A phenylalanine sits almost at the tip of our target's C-terminal tail, a large aromatic ring in a loop that ends in glutamate. The target is a cupin domain protein from Alphaproteobacteria, and the binder is an antibody Fv.

Here is the target: MKKLLTAVCAAALLSSPVLADAHKDDHIVFLGEVAWQDVIPGVQLALGWGGPAAGDDIWLLRMAPGVGIPSHAHTNDYWGLTIQGTWVHVHEDGSETATTAGDYAFVEGGVFHADRCDGEVVCIGLLDFDGERDAIFPE

And here is the starting design: VH: QVQLVQSGAEVKKPGASVKVSCKAFGYTFTRYVMHWVRQAPGQGLEWVGWIIPYDGDTNYAQKFQGRVTMTRDTSISTAYMELSRLRSDDTAVYYCARFNFKIFALDIWGQGTMVTVSS VL: DIQMTQSPSSVSASVGDRVTIACRASESVYRFLNWYQQRPGKAPQLLIYAASSLQSGVPSRFSGSGSGTDFTLTINSLQPEDFATYYCQQGFGLPATFGGGTKLEIK

Folding the sequences together gives this model.
Amino acid sequence: MKKLLTAVCAAALLSSPVLADAHKDDHIVFLGEVAWQDVIPGVQLALGWGGPAAGDDIWLLRMAPGVGIPSHAHTNDYWGLTIQGTWVHVHEDGSETATTAGDYAFVEGGVFHADRCDGEVVCIGLLDFDGERDAIFPE
Amino acid sequence: QVQLVQSGAEVKKPGASVKVSCKAFGYTFTRYVMHWVRQAPGQGLEWVGWIIPYDGDTNYAQKFQGRVTMTRDTSISTAYMELSRLRSDDTAVYYCARFNFKIFALDIWGQGTMVTVSS
Amino acid sequence: DIQMTQSPSSVSASVGDRVTIACRASESVYRFLNWYQQRPGKAPQLLIYAASSLQSGVPSRFSGSGSGTDFTLTINSLQPEDFATYYCQQGFGLPATFGGGTKLEIK
Repeated sequence: MKKLLTAVCAAALLSSPVLADAHKDDHIVFLGEVAWQDVIPGVQLALGWGGPAAGDDIWLLRMAPGVGIPSHAHTNDYWGLTIQGTWVHVHEDGSETATTAGDYAFVEGGVFHADRCDGEVVCIGLLDFDGERDAIFPE
Repeated sequence: QVQLVQSGAEVKKPGASVKVSCKAFGYTFTRYVMHWVRQAPGQGLEWVGWIIPYDGDTNYAQKFQGRVTMTRDTSISTAYMELSRLRSDDTAVYYCARFNFKIFALDIWGQGTMVTVSS
Repeated sequence: DIQMTQSPSSVSASVGDRVTIACRASESVYRFLNWYQQRPGKAPQLLIYAASSLQSGVPSRFSGSGSGTDFTLTINSLQPEDFATYYCQQGFGLPATFGGGTKLEIK
């Protein structure tokens, strides 16, 4: 997949290196340049990457200390990486799991959860969705 | 005791500016968003904007964009709202109110500051 | 912006009556709907949050119900201190918006 292109660097591929190419979007996101959009007081999102070929979204989340997101679900699963701060995941049963820089969390689509930023610094996380991001709130 | 205490009433002429203060007591100022809401005499509540005391980030109602500035001084747990180019229809009581994200509501309100704009 | 419509704009009732106030949102706000009470000359006070949860210290004669776009505040057995104006407020969308208010007058 990748590489397709290697293609031309190898004898066997010399004559046929056409490998998939939605490529080209080796895309580097610098946190200081993302476009943060307020979604609720004290919480911002920025689209880091979303491509038509992948159908996936990578979002960045920023929460002020002491702030969070009330109970919600997503249609699609995501893996969350904590970049900064103490990102607390509040599970459907009310139990809590705190993550800090470098910790990974899997959040299942369709399952209600909440989020909170604990500690004294802003929380920043990366959310790698298996599909497009949405939010569904309880009725 | 958790409370918000606002500065006193102001009388201003059209074209002037006013700066209202709101001092927080009994809770950690930087862990709650502060909203500003106004009420013209005999009228309902109108949202003006909010400020995040932790980093000073703000969000203003479109109607006030360009005329309102919200700031804070975290060393004295105080939020400020400044409204410029005042008009007679800015005459109102201005409230600060603490946003509590756990309940998604404004759970503590200041006593209000009457701002009268008259020529 | 999400528009909040309250009805009635005023209501006159006697002590002991049951009073119902309606609030409608122009689009779903789920359960992010709050009620505030404002007594004459005073600041608003939070009464109900999340459509139906009573704030600490609020008497049990107050209740809230609804989700989505249609919400109701009910006062059972009205008391003299309930003379006030009541506001709904949606906390779902930006900007936050309030209903026009319902003034409750005691006969």

The prefixes H: and L: mark the antibody's heavy and light chains, each numbered sequentially, and target residues have no prefix. Every structure and binding outcome we discuss is a computed estimate, and none has been measured.

## Step 1: H:Phe101

We begin in CDR-H3 with H:Phe101→His, and predicted binding is greatly improved. The starting design cannot be placed reliably on the target. Now the histidine hydrogen-bonds to the backbone of Gly66 and rests against Val67 and Gly68. A ring with polar nitrogens plausibly suits this glycine-rich stretch, where the backbone is accessible. We keep the histidine.

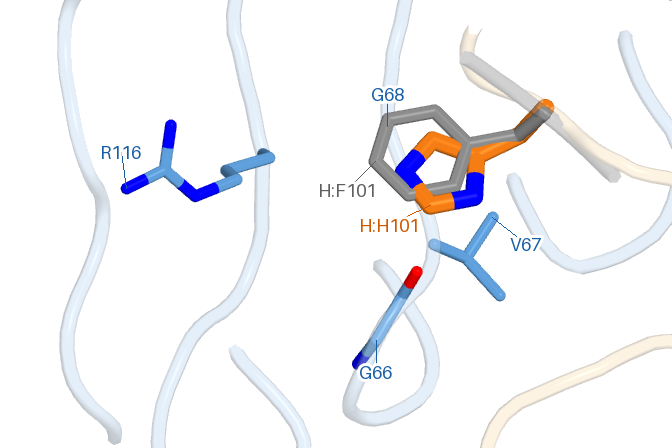
H:Phe101→His, with the old side chain gray, the new one orange, and target residues Gly66, Val67, Gly68 and Arg116 blue. In every panel, a dashed line is a polar contact in that particular model; the text goes by what most predictions agree on, which may be fewer bonds.

## Step 2: L:Arg31

With L:Arg31→Gly in CDR-L1, the antibody is predicted to bind far worse than the best design so far. The arginine lies against the terminal Glu139, and without it the whole docking arrangement becomes uncertain. Glycine removes a positive side chain beside an acid and may also loosen the loop. Arginine stays.

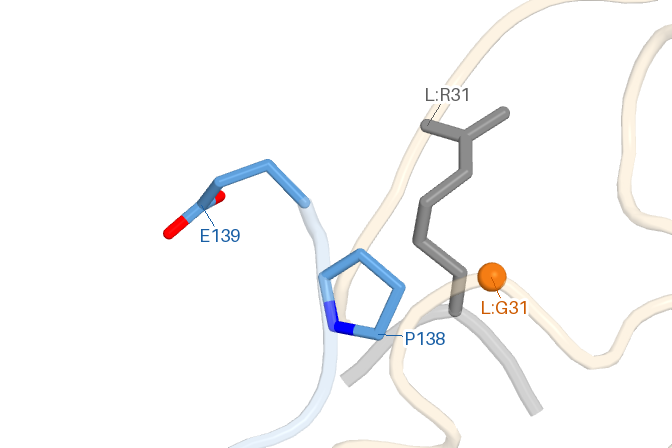
L:Arg31→Gly beside target Pro138 and Glu139.

## Step 3: H:Phe104

Next comes H:Phe104→Trp in CDR-H3, and predicted affinity decreases. Either ring meets Ile40 and Pro70, but elsewhere H:Trp50 and H:Asn59 let go of Asp38, and H:Phe99 leaves Pro41. The larger ring may shift its neighbors out of position, so we retain phenylalanine.

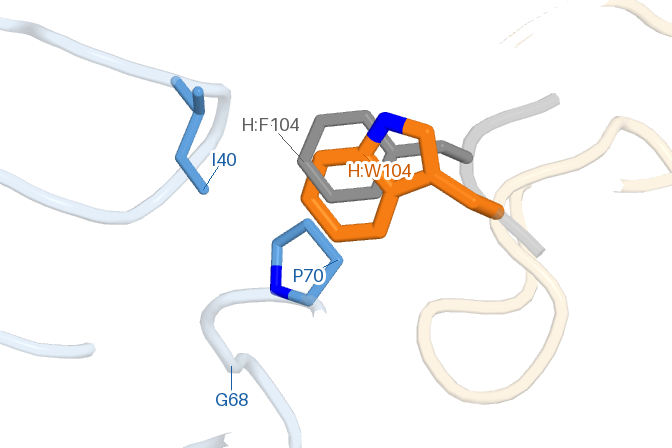
H:Phe104→Trp with target Ile40, Gly68 and Pro70.

## Step 4: H:Asn59, L:Arg31 and L:Phe92

Together, H:Asn59→Ser, L:Arg31→Leu and L:Phe92→Leu are computed to be strongly unfavorable. In CDR-H2, the shorter serine loses asparagine's hydrogen bond to Asp38. L:Leu31 still meets Glu139, and L:Leu92 in CDR-L3 still meets Phe137, but framework residue L:Ser67 loses its hydrogen bond to Glu139. We cannot single out one edit, and none is kept.

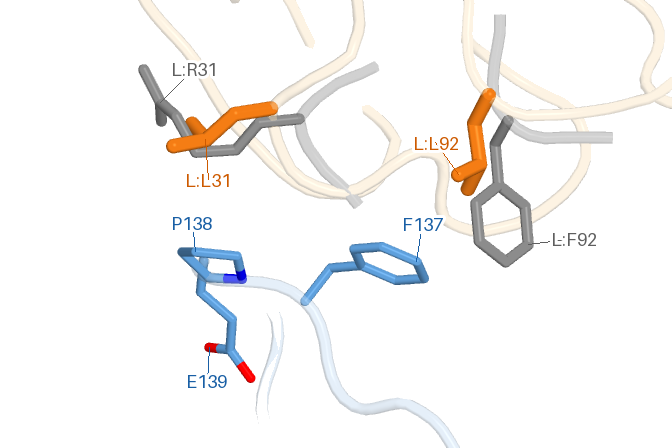
L:Phe92→Leu and L:Arg31→Leu along target Phe137, Pro138 and Glu139.

## Step 5: H:Asn59

H:Asn59→Ile reduces predicted binding. Isoleucine touches Asp38 but cannot donate the hydrogen bond that asparagine does, and L:Leu94 also loses contact with Val39 and Pro41. The carboxylate seems to prefer a polar partner, and asparagine remains.

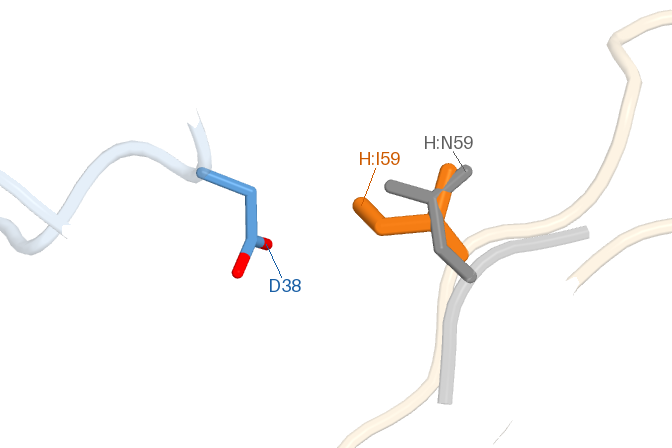
H:Asn59→Ile next to target Asp38.

## Step 6: H:Arg31

Moving to CDR-H1, we have H:Arg31→Ser, and predicted affinity decreases sharply. Arginine lies along Gly66 and hydrogen-bonds to the backbone of Gly119, whereas serine only grazes Pro65, Gly66 and Val67. It is probably too short to span these two target loops, and we set it aside.

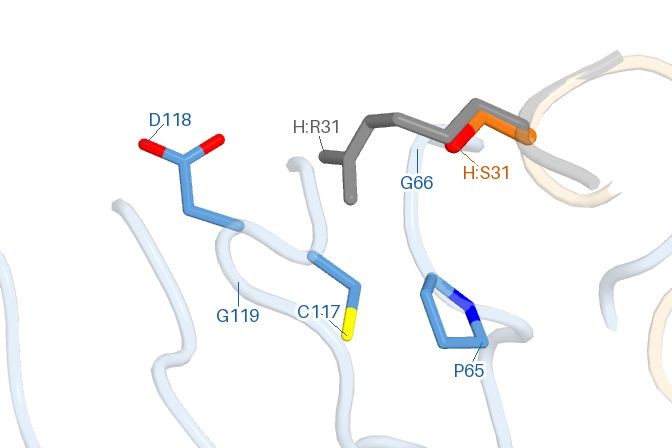
H:Arg31→Ser with target Pro65, Gly66 and Cys117 through Gly119.

## Step 7: H:Arg31 again

What about H:Arg31→Lys? Predicted binding is essentially unchanged. Lysine preserves the Gly66 contact and trades the Gly119 hydrogen bond for a salt bridge with Glu120. Taken with serine, this suggests that the position needs length and positive charge more than one particular bond. With no clear gain, arginine stays.

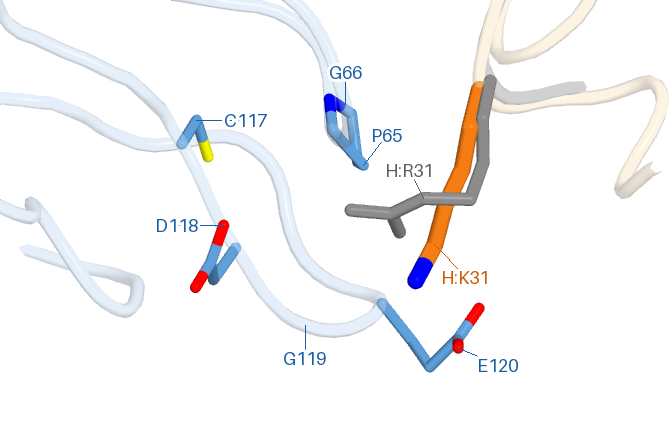
H:Arg31→Lys near target Gly66, Gly119 and Glu120.

## Step 8: L:Arg31 again

Now L:Arg31→Leu comes alone, and the design is predicted to bind worse. Leucine touches Pro138 as well as arginine's partner Glu139, but the L:Ser67 hydrogen bond to Glu139 disappears again. The penalty is milder than glycine's, so bulk may do part of arginine's job and charge the rest. We carry arginine forward.

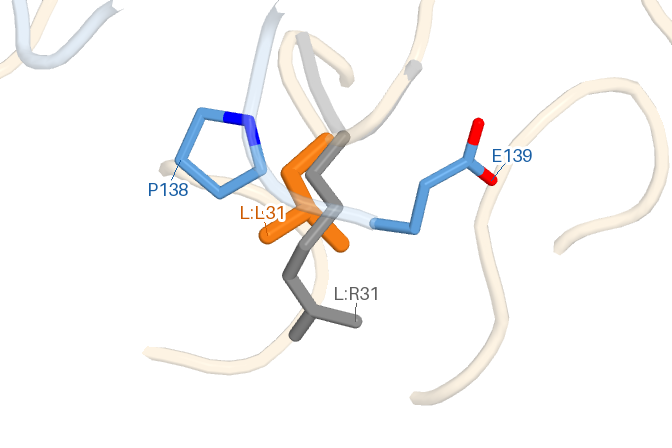
L:Arg31→Leu beside target Pro138 and Glu139.

## Step 9: H:Tyr54, H:Phe104 and L:Tyr30

Three rings become leucines through H:Tyr54→Leu, H:Phe104→Leu and L:Tyr30→Leu, and predicted binding is greatly reduced. Beforehand, H:Tyr54 meets Pro65 and hydrogen-bonds to the Glu120 backbone, H:Phe104 covers Ile40 and Pro70, and L:Tyr30 leans on Phe137. Afterward, no dependable complex emerges. Broad aromatic faces probably matter, though we cannot say which matters most. All three rings stay.

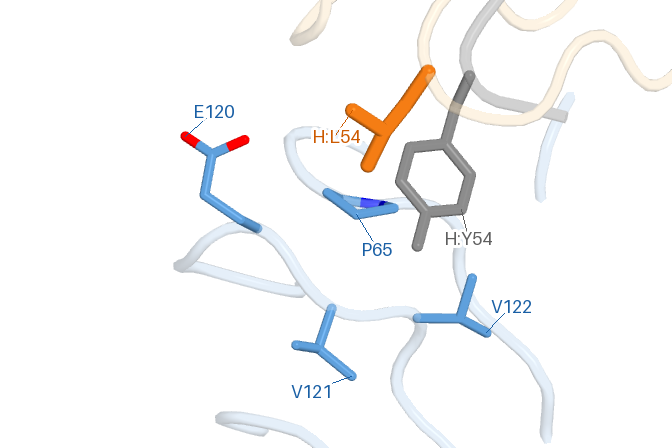
H:Tyr54→Leu with target Pro65, Glu120, Val121 and Val122.

## Step 10: H:Ile52

H:Ile52→Val trims one carbon from CDR-H2, and predicted affinity increases. Isoleucine sits against Gly42, while valine merely brushes Gly42 and Ala64. Nearby, however, H:Tyr54 now settles against Val122 and hydrogen-bonds to its backbone. The smaller side chain may give the loop room to seat that tyrosine. Valine joins the best design so far.

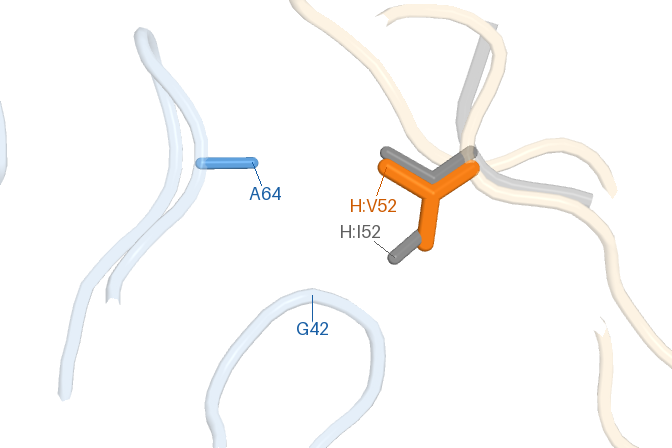
H:Ile52→Val facing target Gly42 and Ala64.

## Step 11: H:Asp57, H:Leu106 and L:Pro95

The combination of H:Asp57→Asn, H:Leu106→Phe and L:Pro95→Thr is computed to be favorable. In CDR-H2, aspartate puts a negative charge close to Asp38, and asparagine replaces that pairing with a hydrogen bond. The other two positions, in CDR-H3 and CDR-L3, make no lasting target contact before or after.

The surroundings also shift: H:Val52 closes on Gly42 and L:Leu94 gains Ile40, while H:Trp50 and H:Asn59 release Asp38 and H:Phe99 leaves Pro41. Relief of repulsion is a plausible explanation, but no variant isolates it. We keep all three edits.

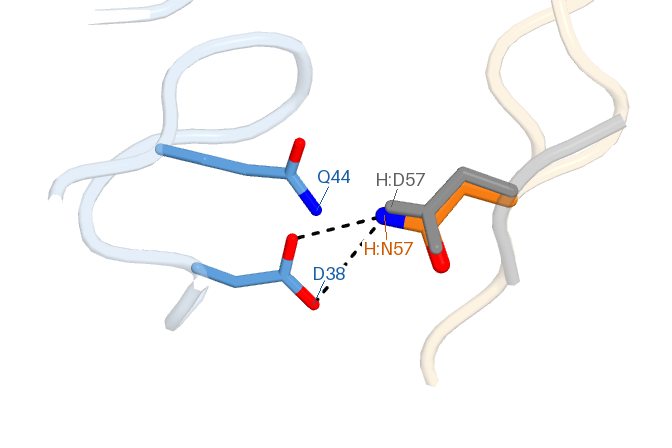
H:Asp57→Asn near target Asp38 and Gln44.

## Step 12: L:Leu94

After L:Leu94→Trp in CDR-L3, the antibody is predicted to bind far worse. Both side chains lie along the strand of Asp38, Val39 and Ile40, so the contacts alone do not explain the drop. Tryptophan may simply be too bulky here. Leucine remains.

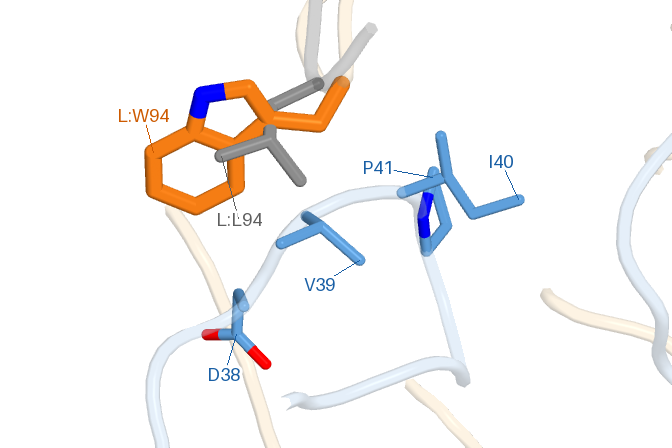
L:Leu94→Trp along target Asp38 through Pro41.

## Step 13: H:Val52, H:His101 and L:Phe92

With H:Val52→Thr, H:His101→Asn and L:Phe92→Ser, predicted affinity decreases steeply. Threonine only skims Gly42 and Ala64, loosening valine's contact. Asparagine holds on to Val67 and Gly68, but its backbone hydrogen bond goes to Gly68 instead of Gly66. Serine gives up Phe137 altogether. Any of these could contribute, and we discard the set.

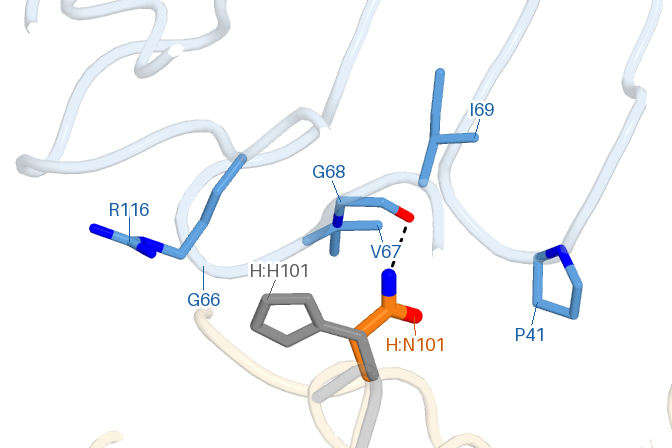
H:His101→Asn with target Gly66, Val67, Gly68 and Arg116.

## Step 14: H:His101

H:His101→Phe restores the starting residue, and predicted binding is reduced. Phenylalanine still covers Gly66 through Gly68 and even reaches Arg116, but it cannot hydrogen-bond to Gly66. The salt bridge from H:Asp55 to Arg62 also goes. The difference is smaller than in step 1, yet it again suggests that histidine's polarity matters. Histidine stays.

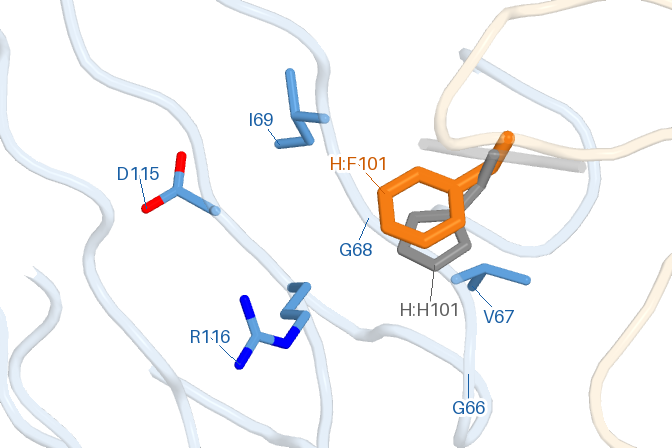
H:His101→Phe beside target Gly66 through Ile69, Asp115 and Arg116.

## Step 15: H:Thr30, H:Val52 and L:Phe92

H:Thr30→Asn, H:Val52→Asp and L:Phe92→Ile are jointly computed to be very unfavorable. In CDR-H1, asparagine grazes Pro65 just as threonine does, and isoleucine preserves the Phe137 contact. Aspartate makes only faint contact with Gly42 and Ala64. Putting a charge in valine's nonpolar spot may be costly, but the effects cannot be separated. None is kept.

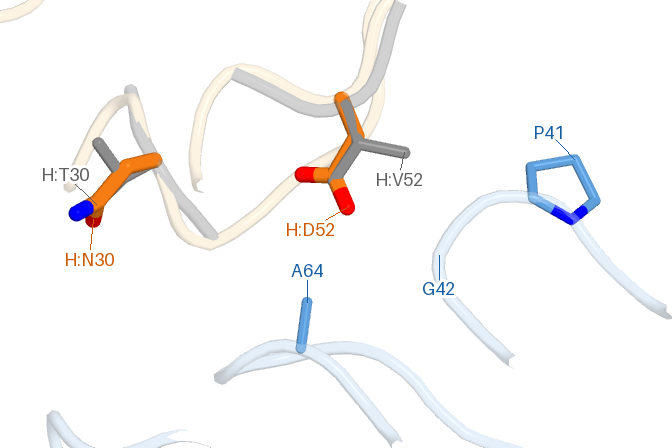
H:Val52→Asp and H:Thr30→Asn, shown with target Pro41, Gly42 and Ala64.

## What this target wants

The best design overall comes from step 11 and is predicted to bind far better than the start, with a confidently modelled interface. It carries H:Ile52→Val, H:Asp57→Asn, H:Phe101→His, H:Leu106→Phe and L:Pro95→Thr.

Here is its sequence: VH: QVQLVQSGAEVKKPGASVKVSCKAFGYTFTRYVMHWVRQAPGQGLEWVGWIVPYDGNTNYAQKFQGRVTMTRDTSISTAYMELSRLRSDDTAVYYCARFNHKIFAFDIWGQGTMVTVSS VL: DIQMTQSPSSVSASVGDRVTIACRASESVYRFLNWYQQRPGKAPQLLIYAASSLQSGVPSRFSGSGSGTDFTLTINSLQPEDFATYYCQQGFGLTATFGGGTKLEIK

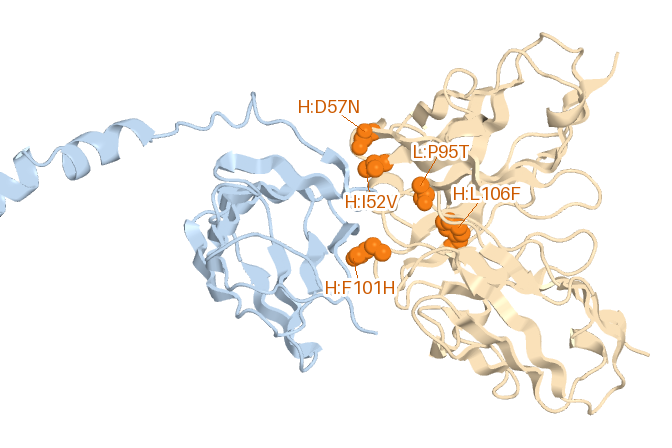
The whole final complex, with the target pale blue, the binder pale orange, and side chains that differ from the start as orange spheres.

The predictions favor a polar ring at H:101 for the Gly66 backbone, and a long, positive side chain at H:31 reaching toward Gly119 and Glu120. At the tail, they favor L:Arg31 beside Glu139, supported by L:Ser67, while L:Tyr30, L:Phe32 and L:Phe92 gather around Phe137, our opening phenylalanine. H:Tyr54 against Val122 and H:Asp55 against Arg62 extend the modelled interface, although neither they nor those light-chain rings are edited alone. Near Asp38, a neutral hydrogen-bond donor appears preferable to another acid or a hydrocarbon.

Along Val39 to Gly42, the predictions favor nonpolar side chains of measured size: valine at H:52, phenylalanine at H:104 and leucine at L:94. They argue against tryptophan at those last two positions, against exchanging either CDR1 arginine for something shorter and neutral, and against stripping several aromatic rings at once.